Biochemist: The target is Globin-3 from Paramphistomidae: MTLTKHEQDILLKELGPHVDTPAHIVETGLGAYHALFTAHPQYIIHFSRLEGHTIENVMQSEGIKHYARTLTEAIVHMLKEISNDAEVKKIAAQYGKDHTSRKVTKDEFMSGEPIFTKYFQNLVKDAEGKAAVEKFLKHVFPMMAAEI

The starting minibinder is: MIETLKQVLQDFFKDEGLDEKLLDDYISRMEEVAKKAKNKTISEEAADKEADKIGEEMVQKIAKANPDLSEEGMKKVRLVIRFEKVYIMWLASR

The predicted pose of the binder on its target:
Amino acid sequence: MTLTKHEQDILLKELGPHVDTPAHIVETGLGAYHALFTAHPQYIIHFSRLEGHTIENVMQSEGIKHYARTLTEAIVHMLKEISNDAEVKKIAAQYGKDHTSRKVTKDEFMSGEPIFTKYFQNLVKDAEGKAAVEKFLKHVFPMMAAEI
Amino acid sequence: MIETLKQVLQDFFKDEGLDEKLLDDYISRMEEVAKKAKNKTISEEAADKEADKIGEEMVQKIAKANPDLSEEGMKKVRLVIRFEKVYIMWLASR
């Protein structure tokens, strides 16, 4: 079950200010990874571009900026294509393949979904929008995890 | 962004025995240090030291409220507090 057009429109409108420039895209993704590492600081080891960084300095690294940008871009791209399930699956599969260079389990990857859901819900004011964030991320996370 | 941070910390620290009053105090004190560093009321070095002090006080308050918390649990608490210090100070600097 995918988002309705109404749900998609709400999310594109409310997330728009957070993803309307390259700088905002990176900042939004940094917030998502901050949330992830607060809940699971041990997950830093799964990110090859963060090699040599500690939890104390990771948020200033070029590596985390790369992951922040690619995460946010993938999410926005899948949201824009949400009515085309084949395209969403393709985008999700490509993003999931990027996680094969460090041994992350499917369970570890899926543990991020509730954390990112809560983070993106906080960027959205409308209650229907908050529900749509959860519906969207619960739809795409298994597609990404399938390639892990 | 600060509101998102509070929500994440509330969820994390619920399992570690943190109450909302302790969390609010921690965030308020850290925001003040970050504001002082941003407006140059104190040096970056002094802000870092004060933030470390606030973080250690928070760790001790969590330990006191949770005397049965395992050594592994306390290690995670310390790690998260150090991470949040760096993140809050980074937010204030941009």

Structural biologist: All structures and binding changes here are a computational model's predictions, not experimental observations.

Biochemist: What does V80I+F83E do to the binder?

Structural biologist: It is predicted to bind far more weakly, with no reliable placement on the target. In helix 4, V80 only grazes the target, but F83 nestles among target H34, F37, T38, I55 and M59. Burying a charge in that largely nonpolar patch is probably costly, though V80I may contribute.

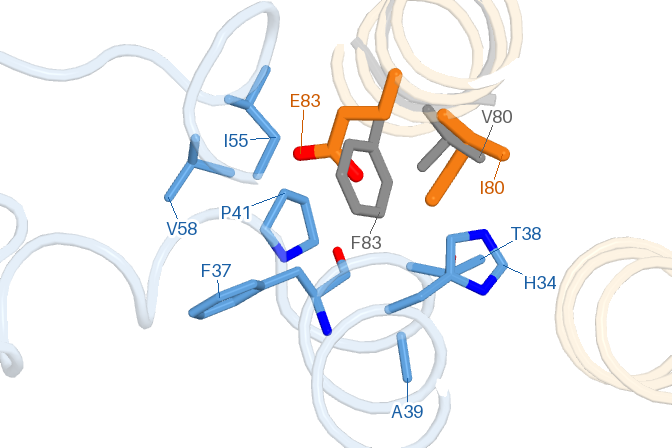
V80I+F83E overlaid on the earlier pose near target H34, F37, T38 and I55, with old side chains gray, new ones orange and target residues blue. These views use one predicted model apiece and draw its polar contacts as dashes; the discussion ignores those that don't recur across predictions.

Biochemist: And R82P, in the same helix?

Structural biologist: It comes out ahead in the prediction and becomes the current lead. Proline gives up arginine's salt bridge to target E56 but still touches that residue, while binder Q7 gains contact with target N122. Proline usually strains helices, and these contacts don't readily explain the gain.

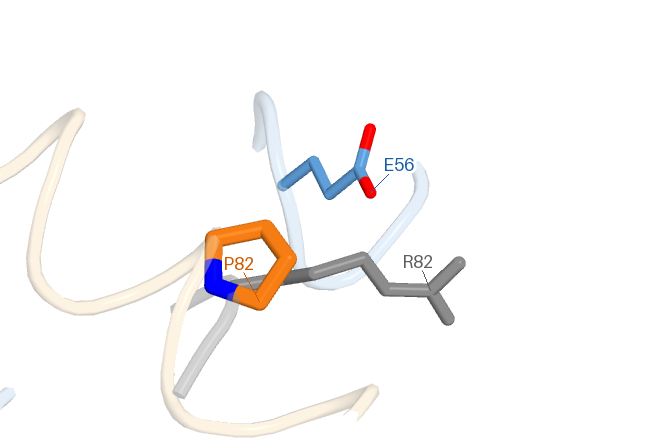
R82P beside target E56.

Biochemist: How does Y87I+W90Y fare?

Structural biologist: Predicted affinity is much lower, and the pose is uncertain. In the current lead, helix 4 lays Y87 against target H34 and M59, and W90 against target L30. Shrinking both side chains may leave that surface poorly covered.

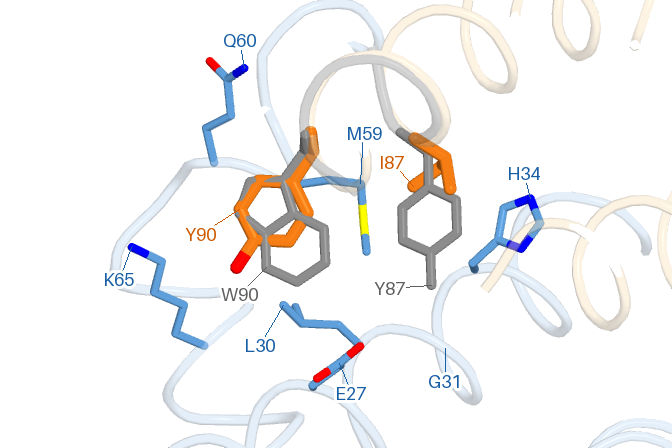
Y87I+W90Y near target L30, H34 and M59.

Biochemist: What about Q7E+Y87F?

Structural biologist: That is expected to be a much weaker binder, again without a dependable pose. Position 7 in helix 1, which touches target N122, acquires a charge, while position 87 loses its hydroxyl. Either could be responsible.

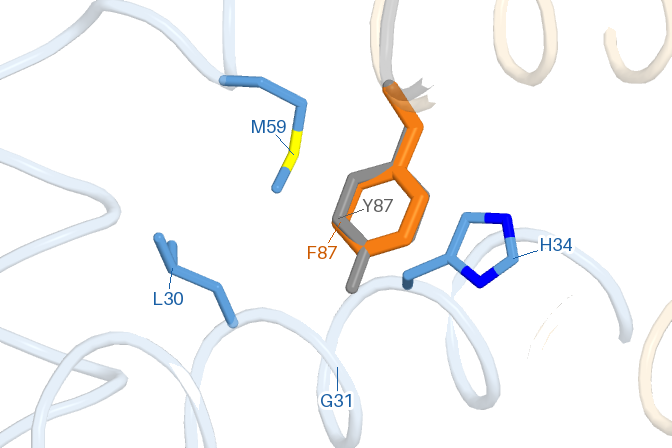
Y87F near target H34 and M59.

Biochemist: And Y87L+R94L?

Structural biologist: The pair is expected to hurt badly, and no convincing complex emerges. Leucine offers target H34 and M59 no aromatic ring, and at the binder's tail it cannot replace R94's salt bridge to target E27. Both losses could matter.

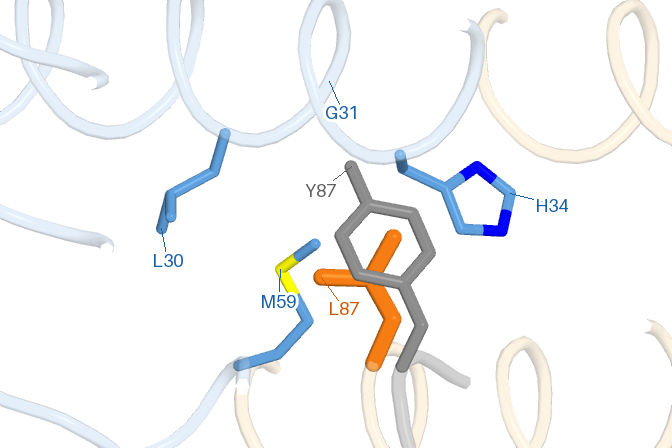
Y87L near target H34 and M59.

Biochemist: What happens with D11A+R94N?

Structural biologist: It falls far behind in the prediction. Alanine in helix 1 still touches target K118 but loses the salt bridge, and N94 lets go of target E27. Binder L79 also leaves target I55. These charge pairs seem valuable, though their effects aren't separated.

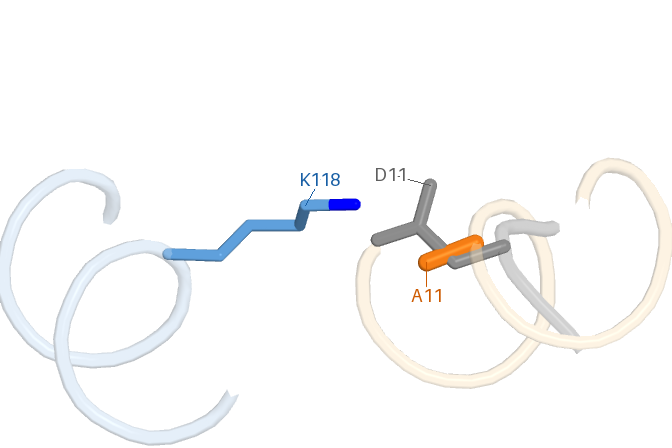
D11A beside target K118.

Biochemist: What does F83L do?

Structural biologist: It is predicted to bind more tightly, so it joins R82P in the current lead. Leucine keeps phenylalanine's contacts with target H34, F37, T38, I55 and M59, and binder V80 settles against target T38. A smaller hydrophobic side chain may let the helix seat better.

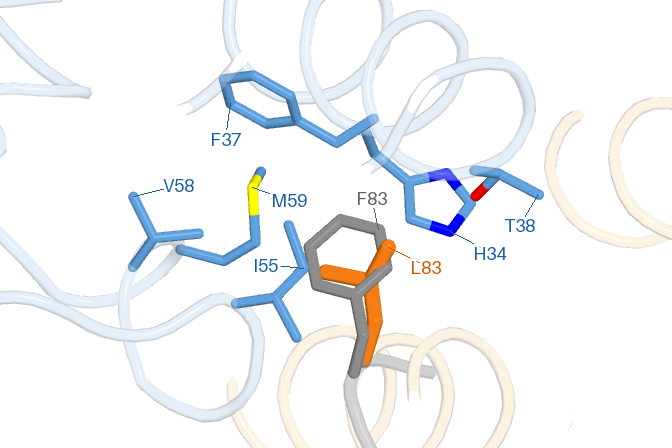
F83L among target H34, F37, T38, I55 and M59.

Biochemist: How about D11Y+E84Q?

Structural biologist: Predicted affinity drops sharply, with no trustworthy pose. Tyrosine cannot form D11's salt bridge to target K118, and glutamine might disturb the hydrogen bonds that E84, in helix 4, makes with target H34 and T38.

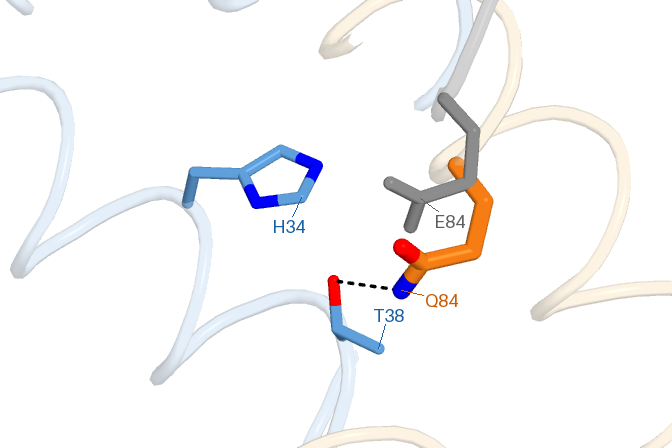
E84Q beside target H34 and T38.

Biochemist: And V8Q+Y87T?

Structural biologist: This variant is expected to be a far weaker binder, and its position is unresolved. V8 in helix 1 fits against target H34, A35 and T38, where a longer, polar glutamine may not suit. Threonine also removes the ring facing target H34 and M59.

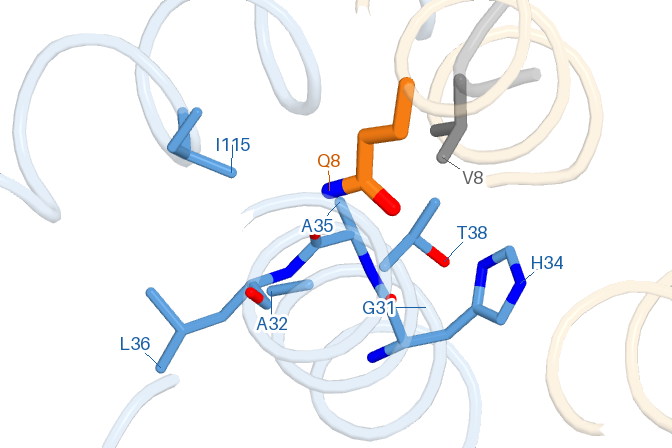
V8Q overlaid on the earlier pose near target H34, A35 and T38.

Biochemist: What comes of Q7V+E84N?

Structural biologist: Together they are expected to help, and both enter the current lead. V7 only brushes target K118 and N122, while N84 keeps a hydrogen bond to target H34, so position 84 apparently needs no charge. Helix 4 seems to shift: binder V80 gains target P41, P82 gains target I55 and K85 hydrogen-bonds to target E56's backbone, while L83 and Y87 shed some contacts. Neither mutation can be credited alone.

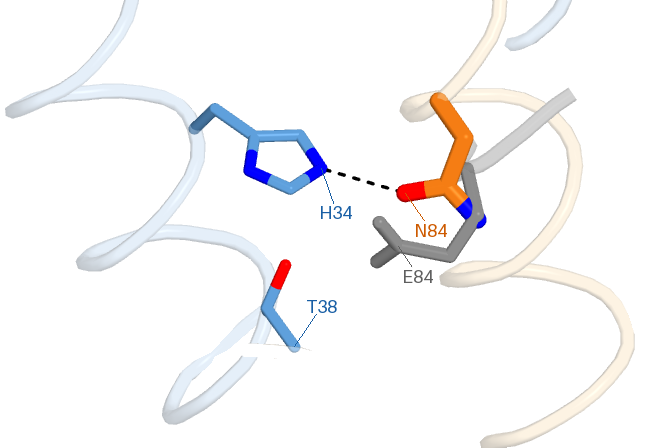
E84N beside target H34 and T38.

Biochemist: What about L23A+V86G?

Structural biologist: Predicted affinity is higher, and both are carried forward. Position 23, in helix 2, makes no lasting target contact either way. Glycine in helix 4 gives up valine's contacts with target L30, H34 and M59 and just skims target E56 and Q60. Binder L5 gains target H34, but binder D48 and D52 approach the like-charged target E56. The contacts leave the improvement largely unexplained.

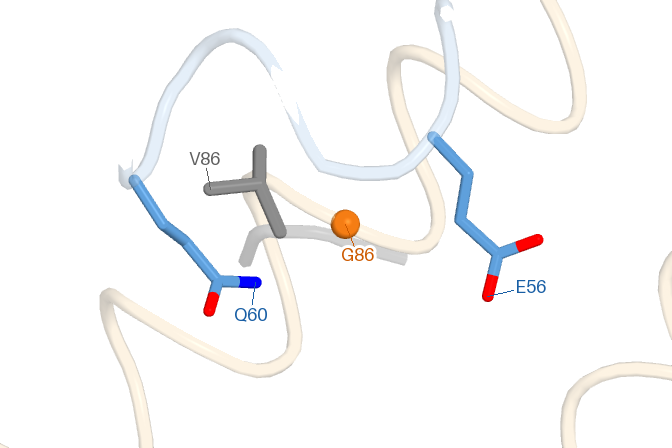
V86G near target E56 and Q60, with the old binder overlaid on the new pose.

Biochemist: And D11E+W90Y?

Structural biologist: Predicted affinity is essentially unchanged, so the current lead stays. Glutamate preserves the salt bridge to target K118, and tyrosine keeps target Q60 while losing L30. That tolerance hints that Y87I drove the earlier Y87I+W90Y loss, although the background differs.

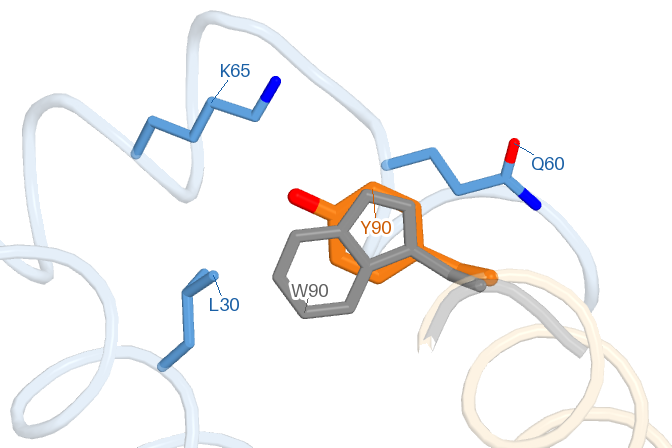
W90Y near target L30 and Q60.

Biochemist: How does K85R+Y87F do?

Structural biologist: It comes out behind in the prediction. Arginine loses lysine's salt bridge to target E56. Phenylalanine still lies against target L30, H34 and M59, but lacks the hydroxyl that hydrogen-bonds to target G31's backbone. Either polar loss could explain it.

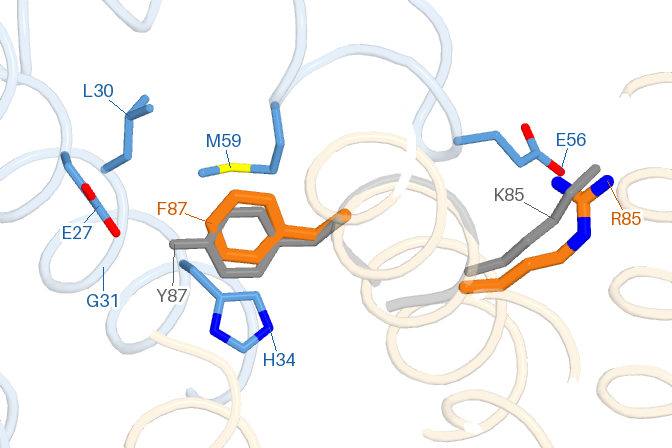
K85R+Y87F near target G31, H34, E56 and M59.

Biochemist: What about L9V+D48E?

Structural biologist: The prediction has it about level with the current lead, and neither is kept. Valine in helix 1 loses leucine's faint contact with target T38, while glutamate in helix 3 leaves a negative charge near target E56. Binder M1 gains contacts as P82 and N84 lose some, perhaps balancing out.

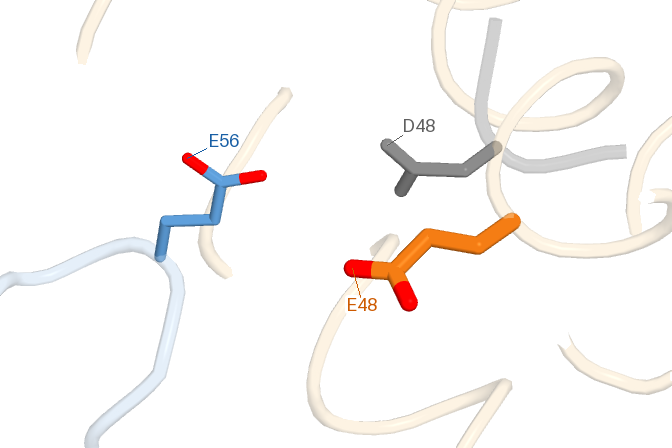
D48E near target E56.

Biochemist: And L9H?

Structural biologist: It is predicted to bind more weakly and is set aside. Histidine also loses the faint contact with target T38, but valine did so without apparent cost. Its polar ring may instead disturb the binder's own packing; the contacts don't settle this.

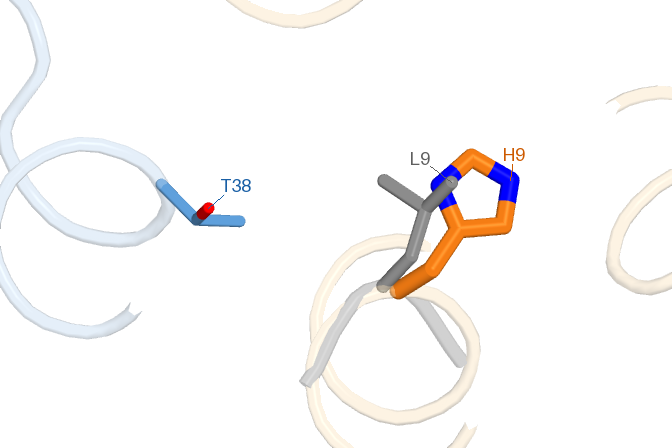
L9H near target T38.

Biochemist: What does T4Y+L5I do?

Structural biologist: It is expected to be a stronger binder and becomes the current lead. In helix 1, T4 hardly reaches the target, whereas tyrosine rests against target Y119 and N122 and hydrogen-bonds to Y119's backbone. I5 keeps leucine's contact with target H34, and binder D48 no longer sits close to target E56. Tyrosine's reach is a plausible cause, though it isn't isolated.

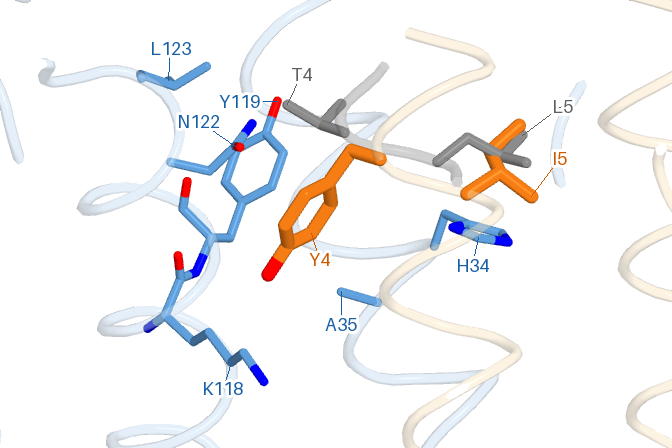
T4Y+L5I near target H34, Y119 and N122.

Biochemist: Which design is best overall?

Structural biologist: That one, carrying T4Y+L5I+Q7V+L23A+R82P+F83L+E84N+V86G. Its predicted affinity is far higher than the starting design's, and its interface is modelled with confidence. Its sequence is: MIEYIKVVLQDFFKDEGLDEKLADDYISRMEEVAKKAKNKTISEEAADKEADKIGEEMVQKIAKANPDLSEEGMKKVRLVIPLNKGYIMWLASR

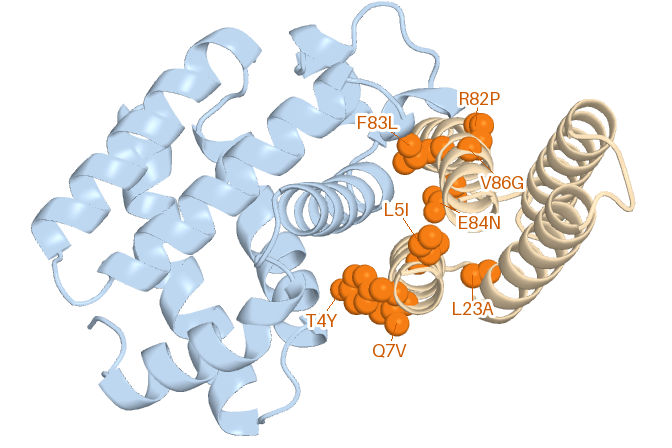
The final complex, with the target pale blue, the binder pale orange and side chains changed from the start as orange spheres.

Biochemist: So what does this target want from a binder?

Structural biologist: The predictions favor helices 1 and 4 covering the surface around target H34 and T38 with mostly nonpolar side chains. On the binder, that means compact hydrophobics at 5, 8 and 80, and leucine over phenylalanine at 83, facing target F37 and I55. They favor tyrosine at 87 against target H34 and M59, an aromatic at 90 near target Q60, and probably tyrosine at 4 reaching target Y119. Position 84 suits a short hydrogen-bonding side chain such as asparagine, while proline at 82 and glycine at 86 appear to fit this particular helix.

Around that core, they favor complementary charges: an acid at 11 for target K118, lysine at 85 for target E56 and arginine at 94 for target E27. They argue against a charge at 83, glutamine at 8, histidine at 9, replacing Y87 or breaking those salt bridges, though most of these warnings rest on paired mutations.